User: One tryptophan stands out on this target, a big aromatic side chain on a strand in the middle of the site. The target is the catalytic subunit of molybdopterin synthase, from Bacteroidota, an enzyme that helps build the molybdenum cofactor. What would a 93-residue minibinder need in order to hold on there?
Target sequence: MIDIQILESTLNTQEAIQAVSGVQCGALITFTGTVRDNTTGRKVLRLEYECYQAMALGQMKALAENALGQYNIQHISIHHRMGILIPGDIAVIIAVGSAHRADAFAACQYLIDTLKQTVPIWKKEVFTDGEVWVSAHS
Starting binder sequence: MRRVAFKAILKEEFLNKDLDEVIEEFKRIFEKYAKEYSDEEFKLKSITPSKEGGIVQFRFVFEDVKDPNLKFIVQLSLLKIFGSDVIEIEEEQ

Backbone model:
């Protein structure tokens, strides 16, 4: 089962956990990516995430399908926030449900590491002294 | 309507590839996604490769851009070609 959501509202970790829960799953692993207050020593005032939703959803679904084919896991949830985020806000939640924990850990790591390499999301980093648009990898 | 430029910065390992072949592959992939995701016929003015200090860069320049989704189409195209070899994709101010 694959649950992909792109939201402008605050992400809910419990919703992602619930989506990957089930009586067949003995392990649930989650990753929560949050906004830090600095990038390479520069103070971050806010991040602004943008995507073309249909394009990003398609690539996220393909990523999740690859993980289901590669790892012995049952359920995947990927929730990504768009719009304006400040330090401490949750930008992304990845959750994985599997029978055994080793599979869930491996798949979750693969999903986080590969998301930046396959999913077109732009991030504007707004600092005290300027701003830059980059691909969303931090 | 306006000029838009992007810079893709790649890992040092990419220095071993034929940059002209990469440019031709980008054009094919970009045309595919541009037709899929936009009604605009984008005017790609130039793709300029450079190698300096062990860093490979491509600079993409578009003219008369109307569709703000261009940056996502460029990003998707670059991710399909380079994947994990991409260090950064940046829109020039």
């Amino acid at each position: 089962m694959i649950d992909i959501q792109i939201l402008e509202s605050t992400l809910n970790t419990q919703e992602a956990i619930q989506a990957v829960s089930g009586v067949q799953c003995g392990a649930l692993i989650t990753f929560t990516g949050t906004v830090r207050d600095n990038t390479t020593g520069r103070k971050v005032l806010r991040l602004e995430y943008e995507c073309y939703q249909a394009m990003a959803l398609g690539q996220m679904k393909a990523l999740a399908e690859n993980a289901l084919g590669q790892y012995n896991i049952q359920h995947i949830s990927i929730h990504h926030r768009m719009g304006i985020l400040i330090p401490g806000d949750i930008a992304v939640i990845i959750a994985v449900g599997s029978a055994h924990r080793a599979d869930a850990f491996a798949a979750c790591q693969y999903l986080i590491d590969t998301l930046k390499q396959t999913v077109p999301i732009w991030k504007k980093e707004v600092f005290t002294d300027g701003e830059v648009w980059v691909s969303a990898h931090s | 309507m306006r000029r838009v430029a992007f810079k893709a910065i790649l890992k040092e390992e990419f220095l071993n590839k034929d940059l002209d072949e990469v440019i031709e592959e980008f054009k094919r992939i970009f045309e595919k996604y541009a037709k899929e995701y936009s009604d605009e016929e984008f005017k790609l003015k130039s793709i300029t490769p450079s190698k300096e200090g062990g860093i490979v860069q491509f600079r993409f320049v578009f003219e008369d851009v109307k569709d703000p989704n261009l940056k996502f189409i460029v990003q998707l195209s670059l991710l399909k070609i380079f994947g994990s070899d991409v260090i950064e994709i940046e829109e020039e101010q």

Expert: The tryptophan is the target's Trp122. Around it lie an acid, Glu50, greasy residues such as Met55 and Pro120, and polar ones such as Gln59 and Ser135. A binder therefore has to match oily, polar and charged patches at once. Everything here, structures and binding effects alike, is calculated; none of it has been measured. The starting design is the incumbent until a mutant is predicted to beat it.

User: Take the first mutant, K71Y with E88I. Residue 71 is on the binder's helix 3 and residue 88 on its strand 4. What happens?

Expert: Predicted binding is greatly reduced, so the incumbent stays. Binder Lys71 had a salt bridge with the target's Glu50, and its backbone hydrogen-bonds to Trp122, while Glu88 packed against Val134. The mutant has no reliably predicted placement, so its new contacts can't be read. Tyrosine can't replace lysine's positive charge, which may matter, but the two replacements came together and neither can be blamed alone.

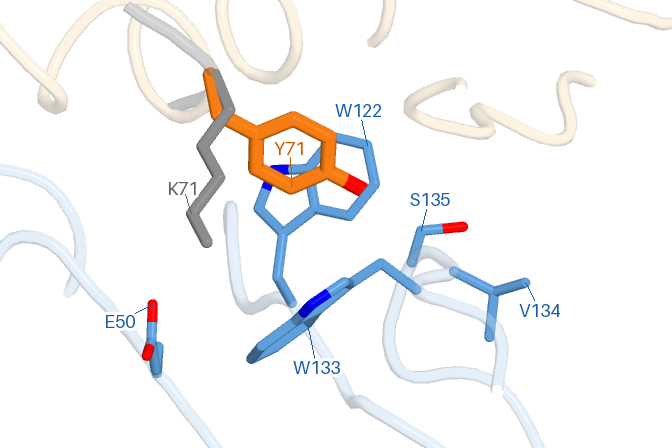
K71Y laid onto the earlier design's pose, with the old side chain gray, the new one orange, and the target's Glu50, Trp122, Trp133, Val134 and Ser135 blue. In every panel, a dashed line is a polar contact in that particular model; some don't hold up in repeat predictions, and the text doesn't count them.

User: Next is S84G, in a binder loop, on the starting design. Does losing that small side chain matter?

Expert: It is predicted to be helpful, by a clear margin, and S84G joins the incumbent. Ser84 rested against the target's Gln117, and Gly84 only grazes it. Less contact with a better prediction is something the contacts don't explain. Perhaps glycine's flexibility suits the loop.

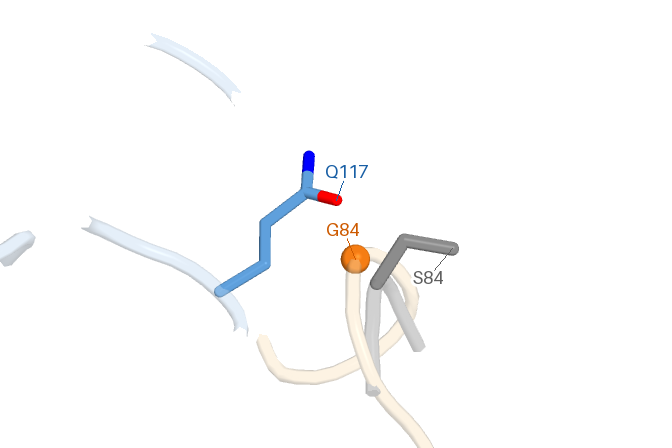
S84G beside the target's Gln117.

User: Now Q75S, on helix 3, with S84G kept. Both side chains are polar, so is this a mild change?

Expert: No, predicted affinity is far lower, and the incumbent stands. Gln75 packed on the target's Pro120, Ile121 and Trp122, and its side chain hydrogen-bonded to Ile121's backbone and to Trp122. With serine, the model can't place the binder with confidence. Serine is polar too, but probably too short to do both jobs.

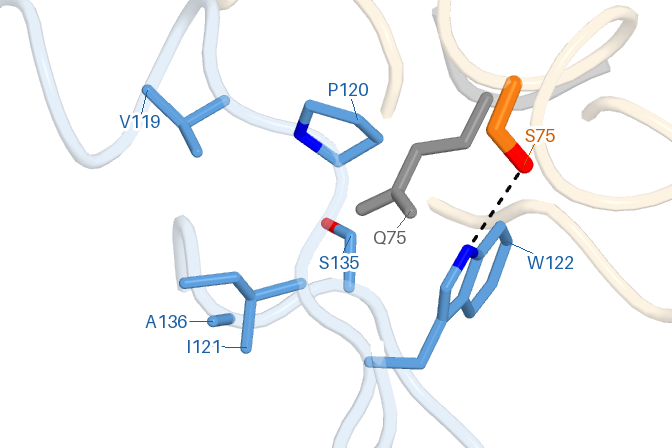
Q75S with the target's Val119, Pro120, Ile121, Trp122, Ser135 and Ala136.

User: What about L79F, one helical turn further along helix 3?

Expert: Predicted binding is essentially unchanged, and the incumbent keeps its leucine. Leu79 packed on the target's Gln117 and Thr118. Phe79 keeps both and adds Val119. Both side chains are nonpolar, which probably explains why the swap is tolerated, though the extra contact brings no predicted gain.

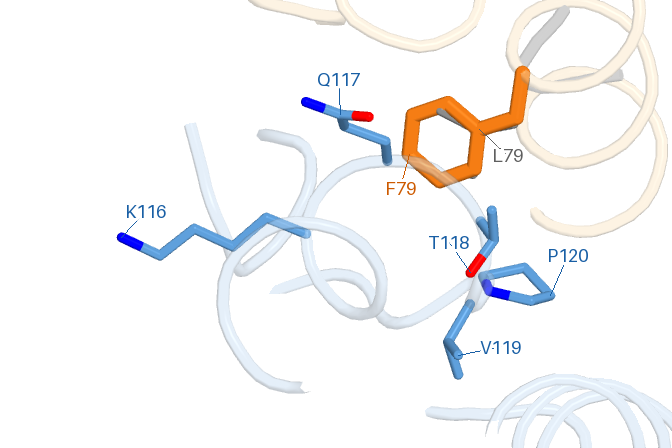
L79F near the target's Lys116, Gln117, Thr118, Val119 and Pro120.

User: And F6E, on the binder's strand 1?

Expert: This one is predicted to be very harmful and isn't carried forward. Phe6 packed on the target's Trp122, one aromatic ring against another. With glutamate there, no trustworthy placement is predicted. A charged side chain is likely a poor partner for that greasy surface.

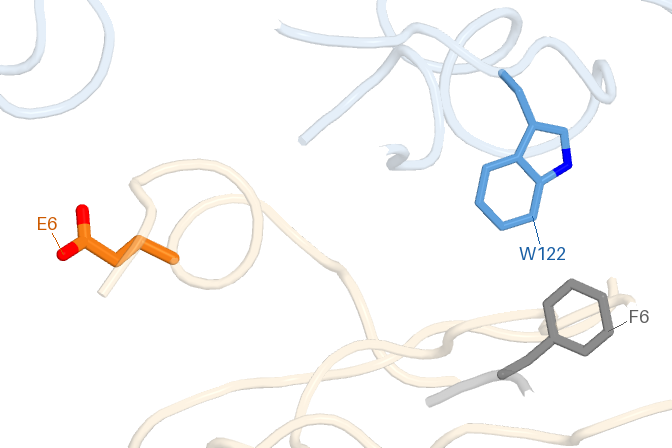
F6E laid onto the earlier design's pose, next to the target's Trp122.

User: Then E91R, on strand 4, which turns a negative charge into a positive one.

Expert: Predicted affinity is much higher, so the incumbent now carries S84G and E91R. Glu91 packed on the target's Trp122 and paired backbone to backbone with Trp133. Arg91 keeps both, packs on Trp133 as well, and forms a salt bridge with Glu50. Opposite charges in place of two acids probably account for much of the gain. Elsewhere, binder Gln75 gains a hydrogen bond to Ser135, and Leu79 reaches Val119 and Pro120.

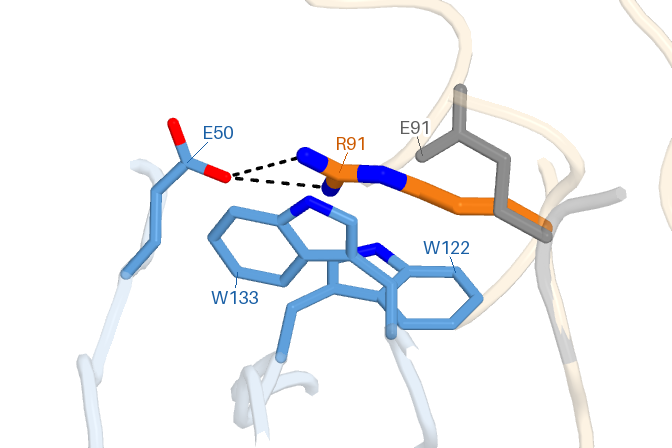
E91R with the target's Glu50, Trp122 and Trp133.

User: With those two in place, consider L76V, on helix 3. It stays greasy but gets smaller.

Expert: Predicted binding is reduced, though not drastically, and Leu76 stays. Both side chains pack on the target's Met55, Gln59 and Pro120, so the list of neighbors doesn't change. Valine is smaller and may fill the space less well. The neighboring binder residue Lys80 also loses its hydrogen bond to Gln59.

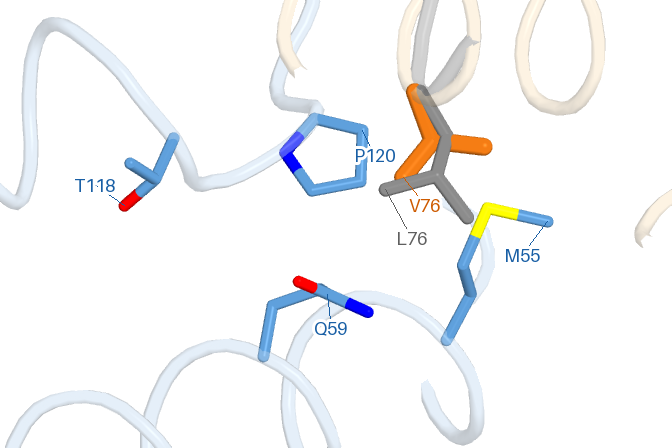
L76V among the target's Met55, Gln59, Thr118 and Pro120.

User: How does F72K fare, also on helix 3? There is an acid nearby for a lysine to meet.

Expert: Badly: predicted affinity is far lower, and the incumbent is kept. Phe72 packed on the target's Glu50, Cys51, Tyr52, Met55 and Trp122. The lysine mutant has no dependable predicted placement. Whatever Glu50 might offer a positive charge, it apparently doesn't make up for a large aromatic side chain in mostly greasy surroundings.

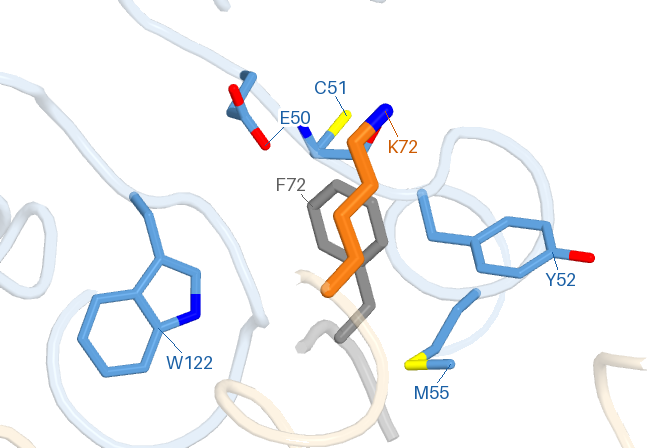
F72K with the target's Glu50, Cys51, Tyr52, Met55 and Trp122.

User: Back to position 76, this time going bigger, with L76W.

Expert: That is predicted to be strongly harmful, so leucine remains. Trp76 still packs on the target's Met55, Gln59 and Pro120, but the surroundings change. Arg91 loses its salt bridge with Glu50, Lys80 its hydrogen bond to Gln59, and Leu79 its contact with Val119. A few contacts appear, such as Gln75 on Ser135. The likely reason is bulk: tryptophan seems too large here.

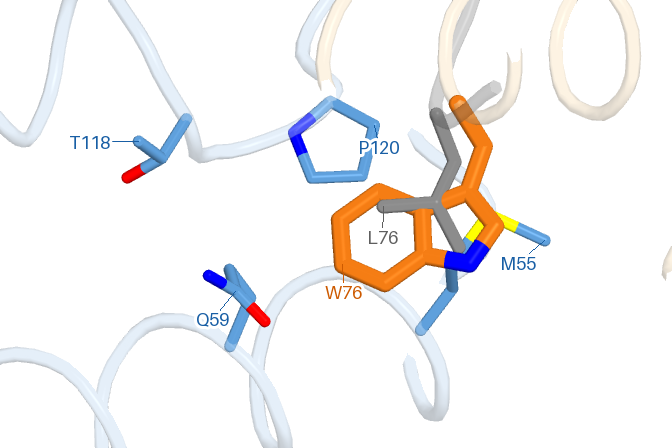
L76W among the target's Met55, Gln59, Thr118 and Pro120.

User: I89L, on strand 4, only moves a branch in the side chain. Is it neutral?

Expert: Far from it; predicted binding drops sharply, and Ile89 stays. Leucine still packs on the target's Trp122 and Ser135, but the backbone pairing with Ser135 is gone. So are Gln75's hydrogen bond to Ser135 and Arg91's salt bridge with Glu50, while binder Asn69 gains packing on Tyr52. Isoleucine generally suits strands better than leucine, which may be why the pairing suffers.

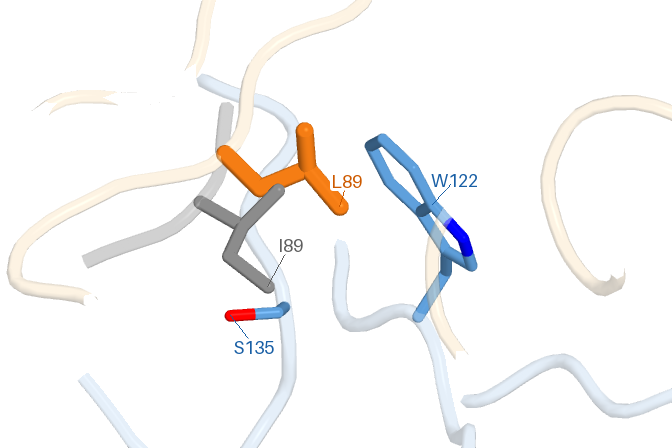
I89L beside the target's Trp122 and Ser135.

User: And E90K, the residue next door?

Expert: It is predicted to be very harmful, and the incumbent doesn't change. Glu90 only brushes the target's Trp122, Trp133 and Val134, and Lys90 does much the same, touching Val132 too. Leu79 loses Val119 and Pro120, and Glu88 loses Val134. Those losses fit the direction, but the contacts don't really explain so large a fall.

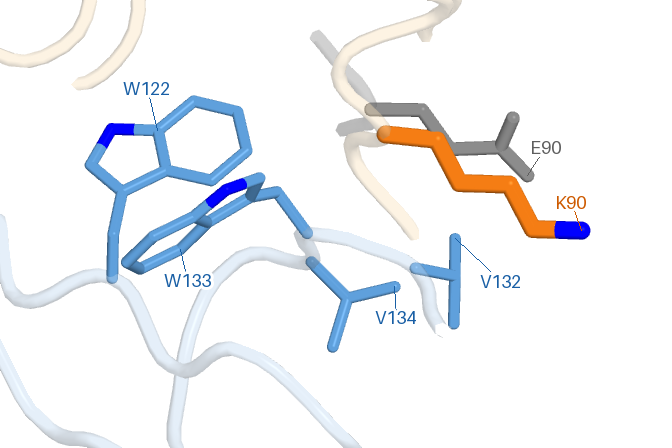
E90K near the target's Trp122, Val132, Trp133 and Val134.

User: Position 76 again, now with proline: L76P.

Expert: Predicted affinity is much lower, and leucine holds its place. Pro76 keeps only Met55 of the target's three neighbors, losing Gln59 and Pro120. Binder Phe72 also loses Met55, and Leu79 loses Val119 and Pro120. Proline tends to disrupt helices, a likely reason the damage spreads along this one.

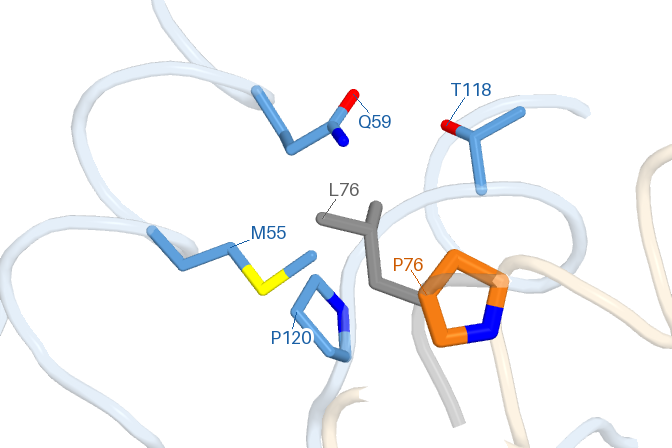
L76P among the target's Met55, Gln59, Thr118 and Pro120.

User: Now a pair, F6V and E90S, both at positions already tried with other residues.

Expert: Together they are predicted to be helpful, a clear gain, and the incumbent now holds F6V, S84G, E90S and E91R. Val6 only skims the target's Trp122, where Phe6 packed on it. Ser90 brushes the same residues as Glu90. The contacts don't account for the gain, and the credit can't be divided. Valine does at least stay nonpolar, unlike the glutamate tried at position 6.

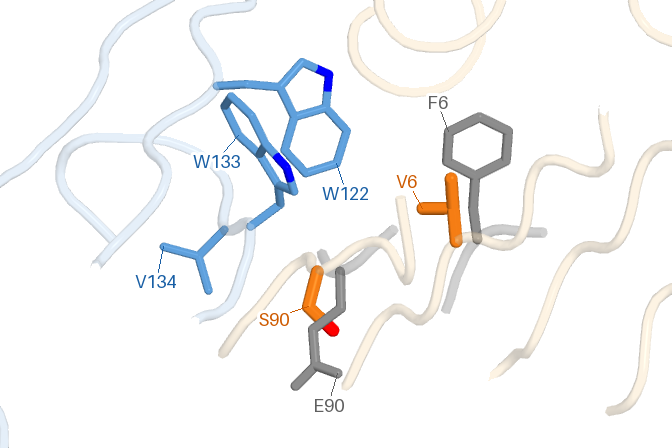
F6V and E90S with the target's Trp122, Trp133 and Val134.

User: On that new incumbent, what does I73Y do on helix 3?

Expert: It looks harmless: predicted binding is about the same, so Ile73 is retained. Ile73 hardly meets the target's Met55, whereas Tyr73 packs on it. The larger ring probably explains the added contact, but touching more doesn't translate into a better prediction.

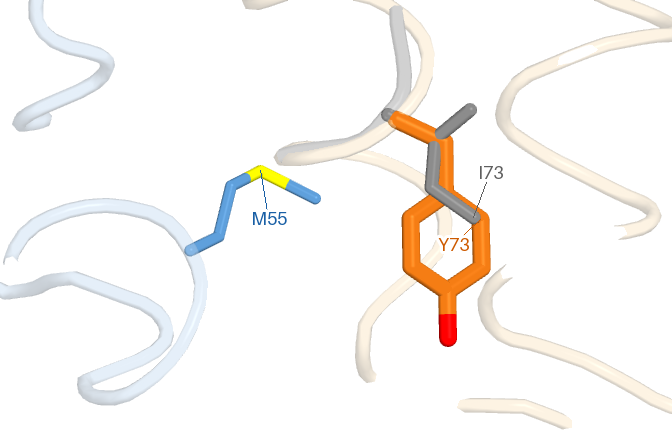
I73Y next to the target's Met55.

User: Another pair: L76Q with R91T.

Expert: Predicted binding is greatly reduced, and neither is kept. Gln76 still packs on the target's Met55, Gln59 and Pro120. Thr91 keeps Trp122 but loses the salt bridge with Glu50 and the contacts with Trp133, including the backbone pairing. Threonine has no charge to offer Glu50, a plausible part of the loss, but the pair can't be separated.

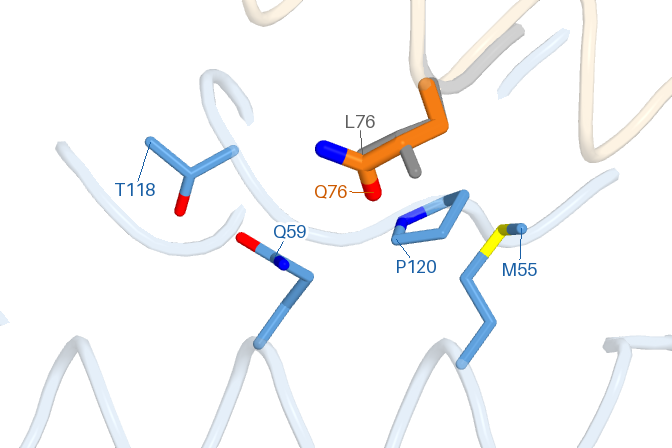
L76Q among the target's Met55, Gln59, Thr118 and Pro120.

User: And L79A with R91I?

Expert: Predicted affinity again falls a long way, so both originals stay. Ala79 packs only on the target's Thr118, where Leu79 also reached Gln117, Val119 and Pro120. Ile91 keeps its packing and backbone pairing with Trp133 but has no salt bridge with Glu50. Lost size at 79 and lost charge at 91 could both contribute; their shares are unknown.

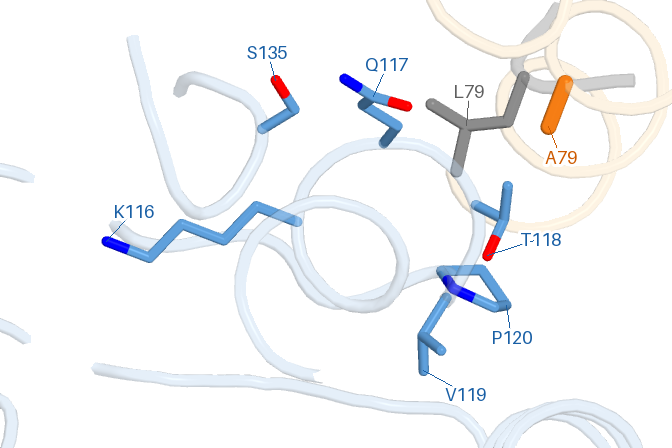
L79A with the target's Lys116, Gln117, Thr118, Val119, Pro120 and Ser135.

User: What about K71R with Q75F?

Expert: The pair is predicted to be very harmful, and the incumbent survives. Arg71 keeps the salt bridge with the target's Glu50 and the backbone hydrogen bond to Trp122. Phe75 packs on Pro120, Ile121, Trp122 and Ser135 but can't make glutamine's side-chain hydrogen bonds to Ile121's backbone, Trp122 and Ser135. That loss is the likelier culprit, though the pair leaves some doubt.

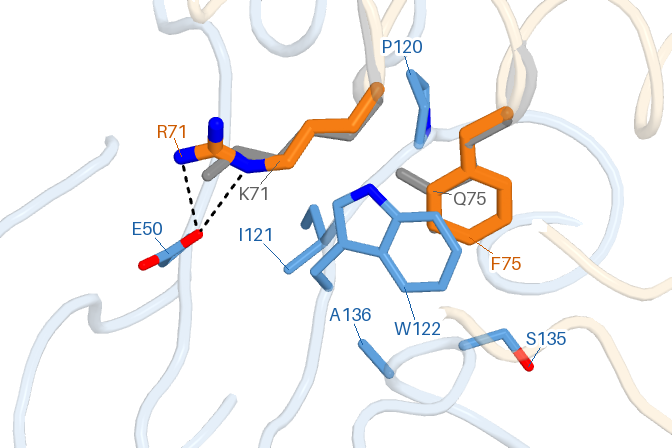
K71R and Q75F with the target's Glu50, Pro120, Ile121, Trp122, Ser135 and Ala136.

User: So which design comes out on top?

Expert: The incumbent with F6V, S84G, E90S and E91R, whose predicted binding is far better than the starting design's.
Final binder sequence: MRRVAVKAILKEEFLNKDLDEVIEEFKRIFEKYAKEYSDEEFKLKSITPSKEGGIVQFRFVFEDVKDPNLKFIVQLSLLKIFGGDVIEISREQ

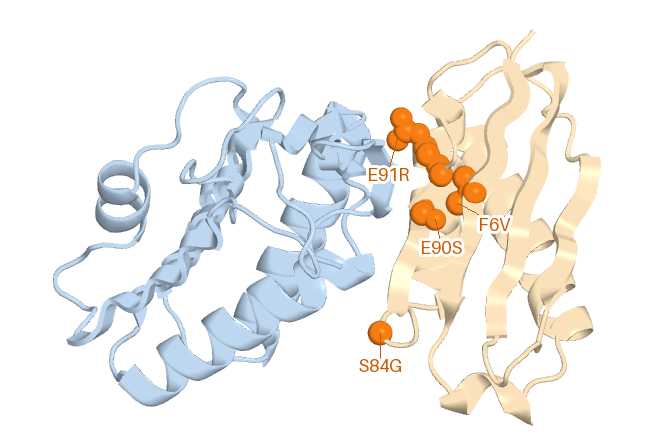
The whole final complex, target pale blue and binder pale orange, with the side chains that differ from the start as orange spheres.

User: What does this target want from a binder, then?

Expert: The predictions favor a helix 3 that mixes greasy and polar side chains, with strand 4 alongside. Position 72 needs a large aromatic for the pocket around Met55 and Trp122; lysine fails there. Position 76 wants leucine: valine, tryptophan and proline all do worse, and glutamine fared badly in a pair. Position 75 favors glutamine, which packs and hydrogen-bonds at once; serine fails, and phenylalanine did poorly alongside K71R. Position 79 accepts leucine or phenylalanine, while alanine is doubtful, having been tried only with R91I.

On strand 4, position 91 favors arginine, facing Glu50. Position 89 favors isoleucine, with its backbone pairing to Ser135. Lysine at 71 also meets Glu50, but it was replaced only in pairs, so its own importance is less certain.

Avoid glutamate at position 6 and lysine at 90; valine and serine there are favored as a pair. Glycine suits loop position 84. And don't simply count contacts: some helpful replacements touch the target less, and some that touch it more gain nothing.